# Reshaping a nanobody surface against a bacterial hexapeptide repeat protein

The target is a bacterial transferase hexapeptide repeat protein from Bacillota. Proteins of this family typically fold into a left-handed β-helix. The binder is a nanobody, a single antibody domain that grips mainly through three loops, CDR1 to CDR3.

Target: MCNYDNVILDIAPVTIGNHCMLATHVQIYSAYHPLDPAGREAFIGLGKPVTLGDDVWVGGGSVILPGVTLGNNVIVGANSTVTKSFGDNVIIAGNPARILRENPNKFQK

Starting binder: QVQLVESGGGLVQAGGSLTLSCVASGRGFLPLAMGWFRQAPGKEREFVAAISFNTDSTNYADSVKGRFTISRDDAKNTVYLQMNSLKPEETAVYYCAALVLIRPRGPARMPPYWGQGTQVTVSS

The predicted pose of the binder on its target:
């Protein structure tokens, strides 16, 4: 489920599993989006797929960058910048995001 | 703000090699990708190579594939360009660029920052 003002730039594939929640102003980029035309040719070629597993909740204002894979049962805190992949059952946040703690898998099998 | 400092330029004989380096510095910024561009006198600036800091994906101009290799040191925000089998037509000022994420209201912005350039001269 996506809320208003989400941005998905999906030059490479963006895959989102079941029961995911994207709060407002979440932005998912499978490519870099430079401001100038010359940079676009150079940096757009660095794009990579983004994959979110099942039961992922992304807090408002967060940005997910090219090549990130998030596992199942992941919470991304608000206003986070996710620059690398994370496995299952974690709560992450920050700029760049890092693990804050485990997210117990009490509601999933 | 962000400062980019290139080094490693100079004079080299055709067929020779050079390694350029570029260090990105500045407080509170997160570089996402860095790359190299070059500009010969009287010509437009052209792309050479780029690398993503979060995926290590690389991209090269066709004219340099197989001869140039871009790499990076994540701990130091540094990118390197190994240039082998240099040709006289590769004489140019080489510029480092860094793509930095800025989070304005609305879509995130990724402005490029540019270094001052380093001269590479390949003699025939």
């Amino acid at each position: 489920m996506c809320n208003y003002d989400n941005v998905i730039l999906d030059i490479a594939p963006v895959t989102i599993g079941n029961h995911c929640m994207l709060a407002t102003h979440v932005q998912i980029y499978s490519a870099y989006h430079p401001l100038d035309p010359a940079g676009r040719e150079a940096f757009i070629g660095l794009g990579k797929p983004v994959t979110l597993g099942d039961d992922v909740w992304v807090g408002g204002g967060s940005v997910i960058l090219p090549g990130v894979t998030l596992g199942n049962n992941v919470i991304v805190g608000a206003n986070s910048t996710v620059t690398k992949s994370f496995g299952d059952n974690v709560i992450i946040a920050g700029n760049p995001a890092r693990i804050l703690r485990e997210n117990p898998n009490k509601f999933q099998k | 703000q962000v400062q980019l400092v290139e080094s490693g330029g100079g004079l080299v004989q055709a067929g020779g090699s050079l390694t350029l380096s570029c260090v990105a510095s500045g407080r509170g910024f997160l570089p996402l990708a860095m790359g190299w561009f070059r500009q010969a006198p009287g010509k437009e600036r052209e792309f050479v190579a780029a690398i993503s800091f979060n995926t290590d994906s690389t991209n090269y101009a066709d004219s340099v594939k197989g001869r140039f290799t871009i790499s990076r040191d994540d701990a130091k925000n540094t990118v390197y360009l190994q240039m082998n089998s240099l040709k006289p037509e590769e004489t140019a000022v080489y510029y480092c660029a860094a793509l930095v994420l800025i989070r304005p209201r609305g879509p995130a912005r990724m402005p490029p920052y540019w270094g001052q350039g380093t001269q590479v001269t390949v003699s025939s």

Both chains are numbered sequentially, so binder numbers don't follow an antibody scheme. The structures and the effects on binding are all computed, by a model that predicts the complex and judges its interface; nothing here is measured.

## The site

The modelled site on the target mixes greasy and polar ground. Y29, Y32, L35, F43, L46 and L65 offer aromatic and aliphatic surface, while D36, K48 and T81 add charge and polarity.

In the starting binder, CDR3 does much of the work. L99 lies against target Y32, P34 and F43, M110 covers Y29, Y32 and H33, and the backbone of A108 hydrogen-bonds to Q27 and Y29. CDR1 and CDR2 contact the neighboring surface, with A50 against F43 and L46.

The starting binder is the first parent sequence. A variant replaces it only when its predicted binding is better.

## Step 1: L30F, I51M, S57F

In CDR1, L30 rests on target T81. In CDR2, I51 lightly meets L46, and S57 makes slight contact with L46 and K48. The mutations enlarge two of these side chains into aromatic rings and exchange isoleucine for the more flexible methionine.

Per the model, binding after L30F, I51M and S57F moves downward relative to the parent sequence, which stays in place. The variant has no reliable modelled placement, so its new contacts can't be read. A plausible reason is that the two rings are too bulky for spots that hold smaller side chains.

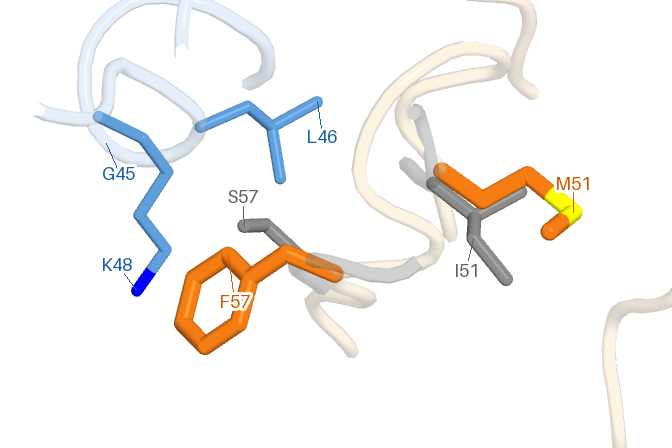
Binder mutations S57F and I51M near target G45, L46 and K48, with old side chains in gray, new ones in orange and target residues in blue. The close-ups each come from a single predicted structure, whose polar contacts are dashed; the text goes by what most predictions agree on, which may be fewer bonds.

## Step 2: N54Y, L101N, M110L

N54 in CDR2 is a polar anchor: its side chain hydrogen-bonds to target Y32 and to the backbone of P66 and T83. In CDR3, L101 lightly meets V63 and T81, while M110 covers Y29, Y32 and H33.

In comparison to the parent sequence, the binder carrying N54Y, L101N and M110L shows a large predicted loss of affinity for the target. The parent sequence is kept. No dependable pose emerges to show what replaces the old contacts. Tyrosine is much larger than asparagine and lacks its amide, so N54's hydrogen bonds are probably hard to preserve.

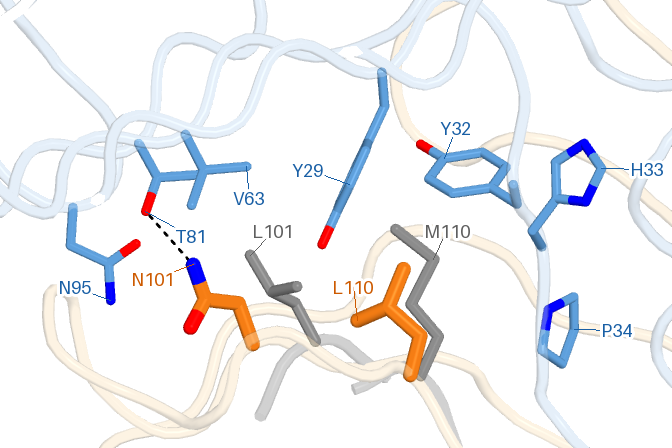
Binder mutations M110L and L101N near target Y29, Y32, H33, P34, V63, T81 and N95.

## Step 3: T55G, G106S, P112V

T55 in CDR2 lies against target K48. G106 in CDR3 only grazes Q27, and P112, farther along that loop, contacts D36.

Let's talk about T55G, G106S and P112V: together, they are predicted to help binding to the target, and the variant becomes the new parent sequence. G55 has no lasting contact, but S106 lightly meets D5, V7, H25 and Q27, and V112 touches F43 as well as D36. The backbone of R105 gains a hydrogen bond to Q27. In exchange, S52 loses its contacts with Y32, and N54 loses its hydrogen bond to that residue. Valine's greasy contact with F43 may contribute, though the three mutations aren't tested separately.

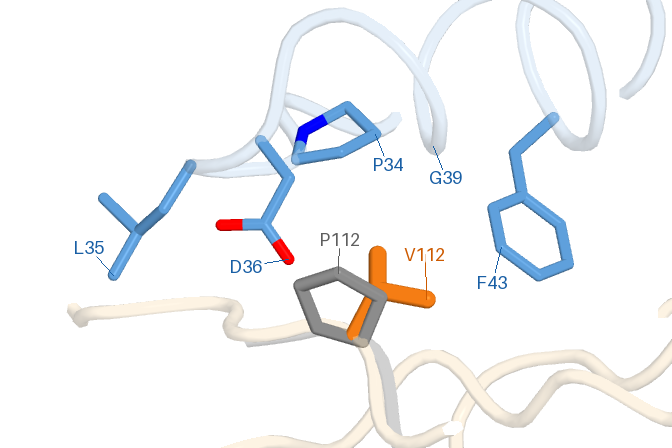
Binder mutation P112V near target P34, L35, D36, G39 and F43.

## Step 4: L30S, A50Q, P111R

In the new parent sequence, L30 reaches target T81, T83 and P96. A50 in CDR2 sits against A42, F43 and L46, and P111 in CDR3 rests on L35. All three mutations bring in more polar side chains.

When introduced into this binder, L30S, A50Q and P111R are predicted to impair binding to the target severely. The parent sequence is unchanged. The model can't place this variant with confidence. Glutamine is longer and more polar than alanine, which likely suits the small, greasy contact at position 50 poorly.

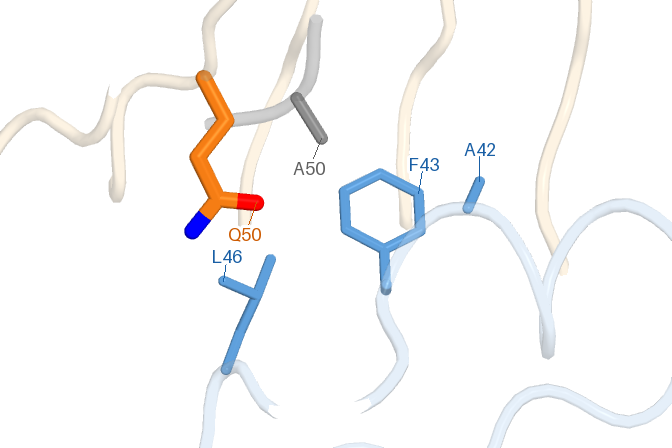
Binder mutation A50Q near target A42, F43 and L46.

## Step 5: L30F, D56Q, L99R

L30 again contacts target T81, T83 and P96. The backbone of D56, in CDR2, hydrogen-bonds to K48. L99 in CDR3 lies against Y32, P34 and F43.

Taken together, L30F, D56Q and L99R appear to disfavor binding strongly in the prediction, and the parent sequence remains. The altered interface has no trustworthy pose. The likeliest problem is L99R, which puts a positive charge where a greasy side chain met mostly nonpolar surface.

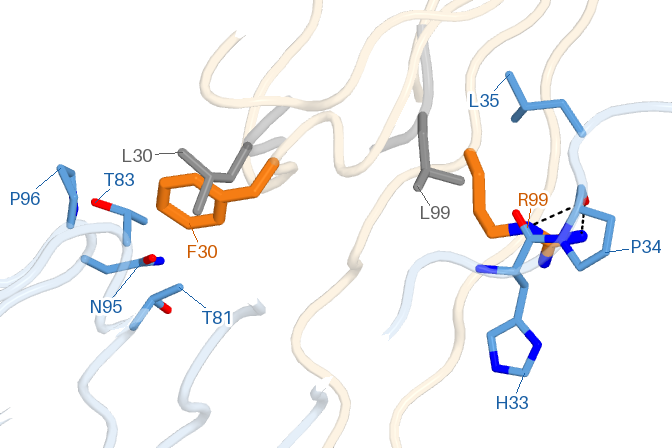
Binder mutations L99R and L30F near target H33, P34, L35, T81, T83, N95 and P96.

## Step 6: L32F, G35A, M110S

L32 in CDR1 contacts target Y32 and L65, while nearby G35 just reaches F43. M110 in CDR3 covers Y29, Y32 and H33, and its backbone pairs with that of L35.

Per the model, binding after L32F, G35A and M110S moves downward relative to the parent sequence, which is retained. F32 finds no stable contact, although A35 now rests on F43. S110 keeps backbone hydrogen bonds, to H33 and L35, but loses methionine's side-chain contacts. Elsewhere, A33, F53 and L101 gain contacts, while L30 loses T81, A50 loses F43 and R105 loses its bond to Q27. Serine is probably too short and polar to replace methionine here.

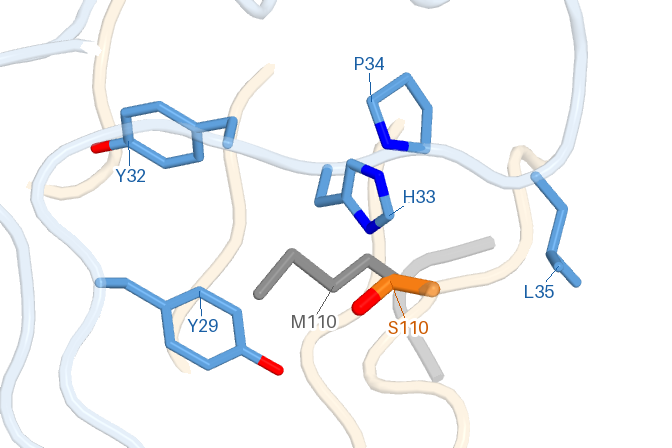
Binder mutation M110S near target Y29, Y32, H33, P34 and L35.

## Step 7: L99N, L101F, A108Y

These mutations span CDR3. L99 meets target Y32, P34 and F43, and L101 touches T81. A108 lies on Y29 while its backbone hydrogen-bonds to Q27 and Y29.

In comparison to the parent sequence, the binder carrying L99N, L101F and A108Y shows a predicted loss of affinity for the target, so it isn't carried forward. N99 keeps P34 and F43 but not Y32. F101 gains a broad contact with Y29, Y32, L65 and P66. Y108, however, only brushes Y29 and H33, and its backbone bonds disappear, as does R105's bond to Q27. Tyrosine's bulk may keep the loop from sitting as close as alanine allows.

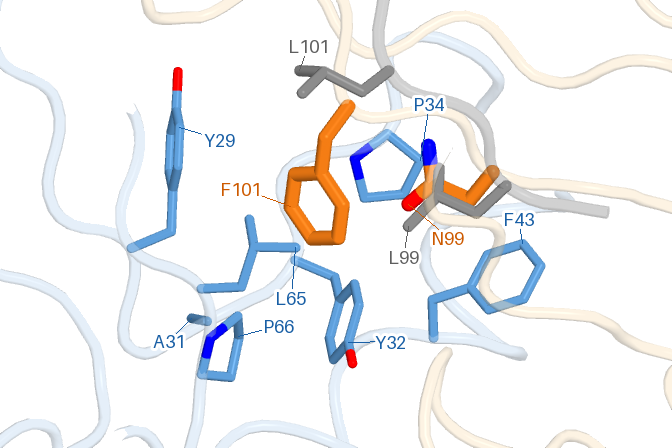
Binder mutations L99N and L101F near target Y29, A31, Y32, P34, F43, L65 and P66.

## Step 8: S52D, L99N, L101I

S52 in CDR2 lightly touches target Y32 and L46. L99 contacts Y32, P34 and F43, and L101 rests on T81. The mutations add a negative charge at 52, a polar amide at 99 and a differently branched aliphatic chain at 101.

Let's talk about S52D, L99N and L101I: as a set, they are predicted to hurt binding to the target badly. The parent sequence holds. There is no firm structure from which to read new contacts. Asparagine's polarity is a likely liability at position 99, where leucine meets largely nonpolar surface.

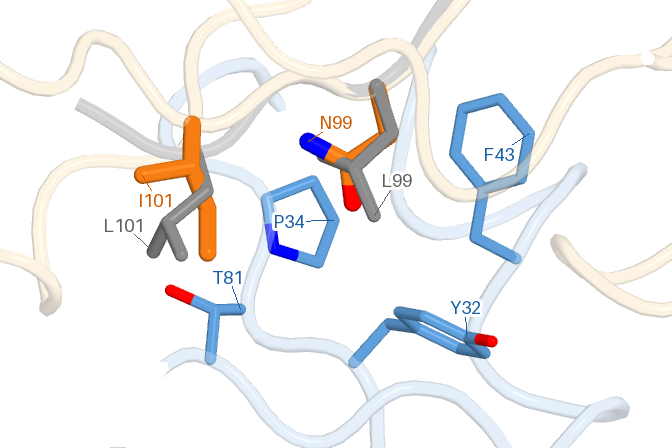
Binder mutations L99N and L101I near target Y32, P34, F43 and T81.

## Step 9: I51M, S57Q, A108S

I51 lightly meets target L46. S57 touches L46 and K48, and its side chain hydrogen-bonds to the backbone of L46. A108 contacts Y29, with backbone hydrogen bonds to Q27 and Y29.

When introduced into this binder, I51M, S57Q and A108S are predicted to impair binding to the target, leaving the parent sequence in place. M51 still makes only light contact. Q57 stays near L46 and K48 but loses the hydrogen bond. S108 keeps its backbone bond to Q27 and adds a side-chain bond to the same residue, yet gives up Y29. The new polar contact probably doesn't repay those losses.

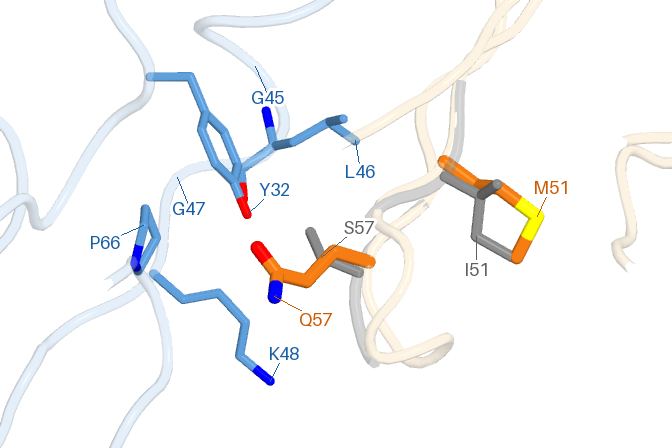
Binder mutations S57Q and I51M near target Y32, G45, L46, G47, K48 and P66.

## Step 10: S106L, P107R, A108S

Three neighbors in CDR3 change. S106 lightly meets target D5, V7, H25 and Q27; P107 grazes V7, Q27 and Y29; A108 rests on Y29 and makes backbone bonds to Q27 and Y29.

Taken together, S106L, P107R and A108S appear to disfavor binding in the prediction. The parent sequence stands. L106 keeps only a slight contact with Q27. The backbone of R107 gains a hydrogen bond to Y29, but S108 loses both of its own and lightly touches Y29 and H33. R105 also loses its backbone bond to Q27. The net loss of backbone hydrogen bonding is a reasonable explanation.

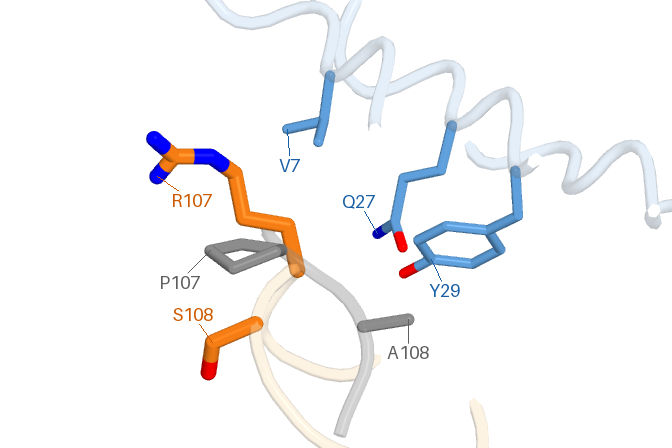
Binder mutations A108S and P107R near target V7, Q27 and Y29, with the old binder laid onto the new pose.

## Step 11: L99W, R103Q, A108T

L99 sits against target Y32, P34 and F43. R103, also in CDR3, contacts N79, and its side chain hydrogen-bonds to the backbone of G61. A108 supplies its contact with Y29 and its backbone bonds to Q27 and Y29.

Per the model, binding after L99W, R103Q and A108T moves sharply downward relative to the parent sequence, which is kept. The prediction offers no secure view of the changed interface. Tryptophan is far larger than leucine and may simply not fit at position 99.

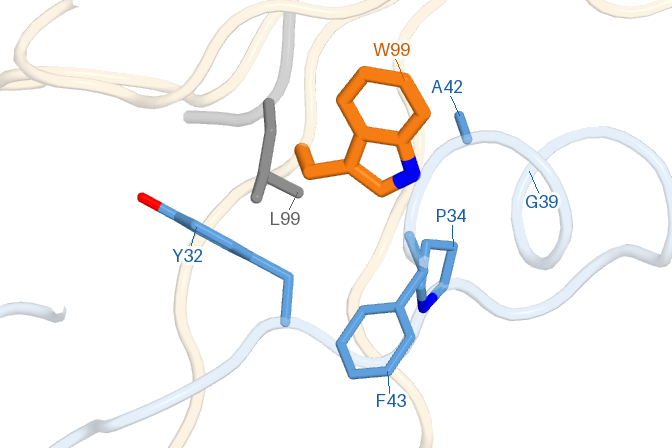
Binder mutation L99W near target Y32, P34, G39, A42 and F43.

## Step 12: L32F, I51L, P111T

L32 contacts target Y32 and L65, I51 lightly meets L46, and P111 rests on L35. The first two mutations keep greasy side chains; the third introduces a hydroxyl group.

In comparison to the parent sequence, the binder carrying L32F, I51L and P111T shows a large predicted loss of affinity for the target and is set aside. F32 and L51 keep the contacts of the residues they replace, but T111 has no lasting one. L30 gains N95, while F47 loses E41, and R105 and A108 lose their backbone bonds to Q27. Losing proline's nonpolar contact with L35 may matter, but these changes don't fully explain so large a drop.

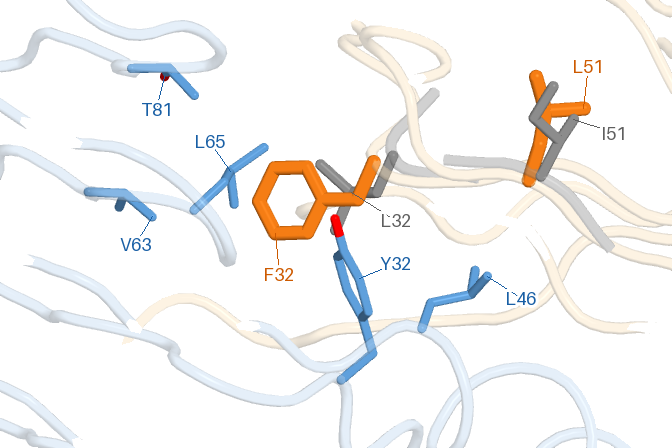
Binder mutations L32F and I51L near target Y32, L46, V63, L65 and T81.

## Step 13: L30T, L99Y, R109F

L30 contacts target T81, T83 and P96. L99 meets Y32, P34 and F43, and R109 in CDR3 lies along L35.

Let's talk about L30T, L99Y and R109F: this combination is predicted to hurt binding to the target greatly. The parent sequence remains the base. T30 makes only light contact with T81, N95 and P96. Y99 retains P34 and F43 but loses Y32, and F109 has no steady partner. Threonine's shorter, more polar side chain probably covers less surface than leucine at position 30.

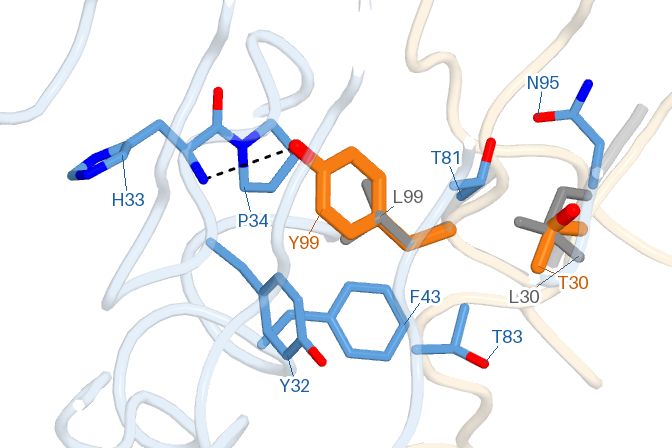
Binder mutations L99Y and L30T near target Y32, H33, P34, F43, T81, T83 and N95.

## Step 14: L30P, L99Y, R109L

The same positions change again. L30 reaches target T81, T83 and P96; L99 contacts Y32, P34 and F43; R109 lies on L35.

When introduced into this binder, L30P, L99Y and R109L are predicted to impair binding to the target severely, and the parent sequence is retained. The new contacts remain unresolved. Proline is more compact and rigid than leucine, so it may reach less of the surface around T81.

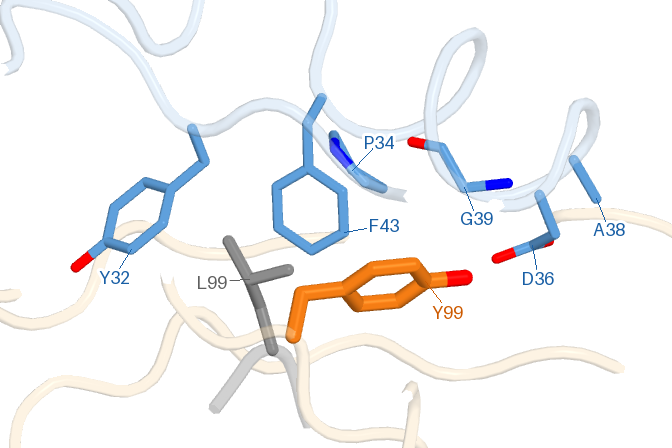
Binder mutation L99Y near target Y32, P34, D36, A38, G39 and F43.

## Step 15: D56W, A98L, A108I

The backbone of D56 hydrogen-bonds to target K48. A98 in CDR3 just meets F43, and A108 contacts Y29 while bonding through its backbone to Q27 and Y29. Every mutation here adds size and greasiness.

Taken together, D56W, A98L and A108I appear to disfavor binding strongly in the prediction. The parent sequence doesn't change. The model gives no pose firm enough to interpret. Extra bulk at the two alanine positions is a likely source of crowding.

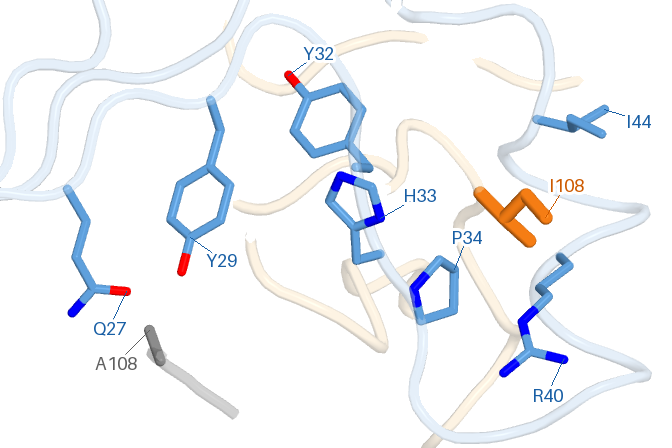
Binder mutation A108I near target Q27, Y29, Y32, H33, P34, R40 and I44, with the variant laid onto the earlier design's pose.

## Step 16: A50W, P107L, V112F

A50 contacts target A42, F43 and L46. P107 grazes V7, Q27 and Y29, and V112 meets D36 and F43.

Per the model, binding after A50W, P107L and V112F moves far downward relative to the parent sequence, which stays. W50 keeps only F43, L107 only a light touch on Q27, and F112 trades F43 for G39 while keeping D36. N54 regains its hydrogen bond to Y32 and contacts T83. S57 exchanges its bond to the L46 backbone for one to K48 and no longer rests on L46; F47 loses E41. Tryptophan is probably too large for the place alanine occupies.

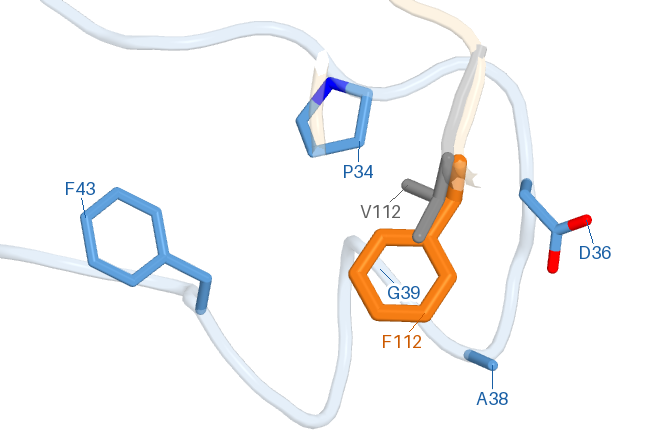
Binder mutation V112F near target P34, D36, A38, G39 and F43.

## Step 17: L30T, A33K, D56Y

L30 contacts target T81, T83 and P96. A33, also in CDR1, rests on F43, and the backbone of D56 hydrogen-bonds to K48.

In comparison to the parent sequence, the binder carrying L30T, A33K and D56Y shows a large predicted loss of affinity for the target, so the parent sequence is kept. Its pose is too uncertain to reveal new contacts. Lysine brings length and positive charge to a small contact with an aromatic ring, a plausible source of trouble.

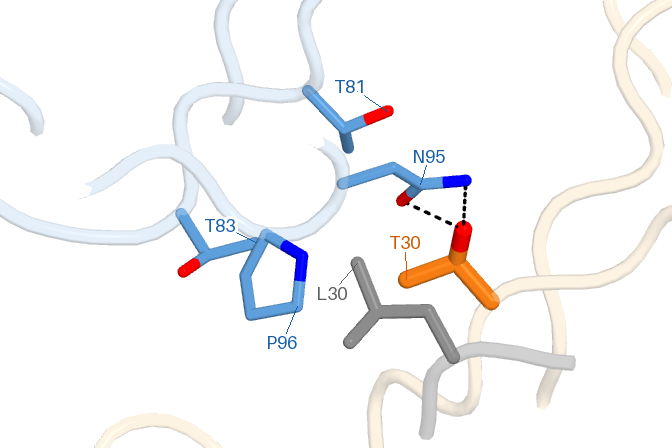
Binder mutation L30T near target T81, T83, N95 and P96.

## Step 18: L32V, D56Y, S106L

L32 contacts target Y32 and L65. The backbone of D56 hydrogen-bonds to K48, and S106 lightly meets D5, V7, H25 and Q27.

Let's talk about L32V, D56Y and S106L: in combination, they are predicted to help binding to the target, and the variant becomes the parent sequence. V32 keeps both contacts of the leucine. Y56 lies against K48, G67 and K84, and its side chain hydrogen-bonds to the backbone of S85. L106 rests more firmly on V7, H25 and Q27, and S52 regains contact with Y32. The larger side chains at 56 and 106 probably cover more of the target, although their separate effects remain unknown.

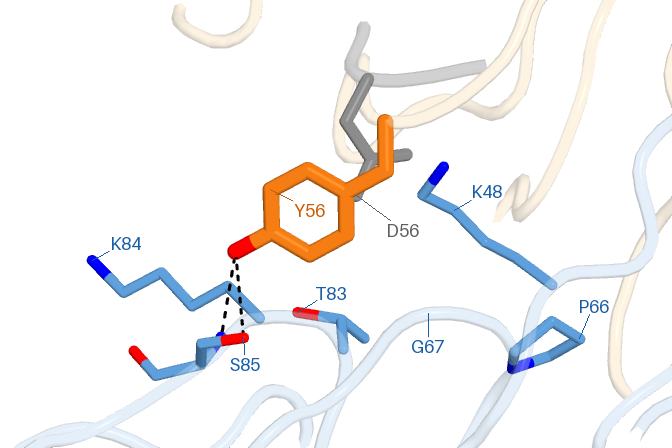
Binder mutation D56Y near target K48, P66, G67, T83, K84 and S85.

## The final design

The variant from step 18 is the best overall. It is predicted to bind far better than the starting binder, with moderate confidence in its modelled interface. It differs from the start by L32V, T55G, D56Y, G106L and P112V.

Final binder: QVQLVESGGGLVQAGGSLTLSCVASGRGFLPVAMGWFRQAPGKEREFVAAISFNGYSTNYADSVKGRFTISRDDAKNTVYLQMNSLKPEETAVYYCAALVLIRPRLPARMPVYWGQGTQVTVSS

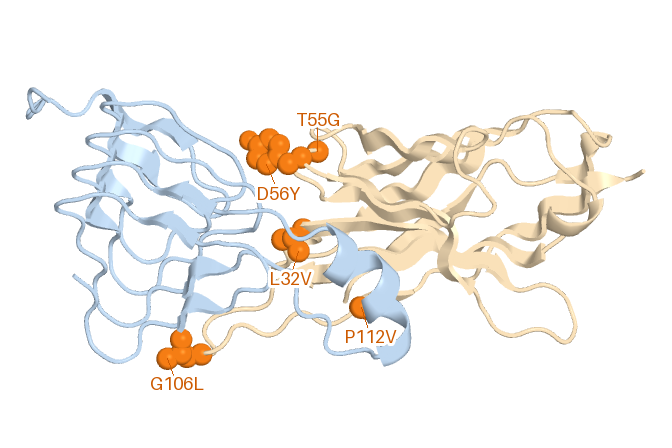
The whole final complex, with the target in pale blue, the binder in pale orange and the side chains that differ from the start as orange spheres.

## What this target wants from a binder

The predictions favor a greasy CDR3 core. L99 suits the surface formed by target Y32, P34 and F43; every set replacing it with a polar, charged or aromatic residue is predicted to be worse. M110 and P111 also appear worth keeping, as does L30 in CDR1.

Small residues matter where the chains run close. The model favors alanine at 50 and 108, the latter with backbone hydrogen bonds to Q27 and Y29. Larger replacements at either position appear only in losing sets. Valine at 112 is in a winning set, while phenylalanine there is in a losing one.

Polar anchors belong at specific points: N54 for the backbone of P66 and T83, S57 for the backbone of L46, and R103 for the backbone near G61. Toward K48 and S85, the predictions favor tyrosine at 56, and near V7 and H25 leucine at 106. Both also appear in losing sets, so their value may depend on their partners.

What to avoid, then, is charge or polarity against the greasy center, and bulk where alanine fits. Because the mutations always came in threes, these are leanings, not proven effects of single residues.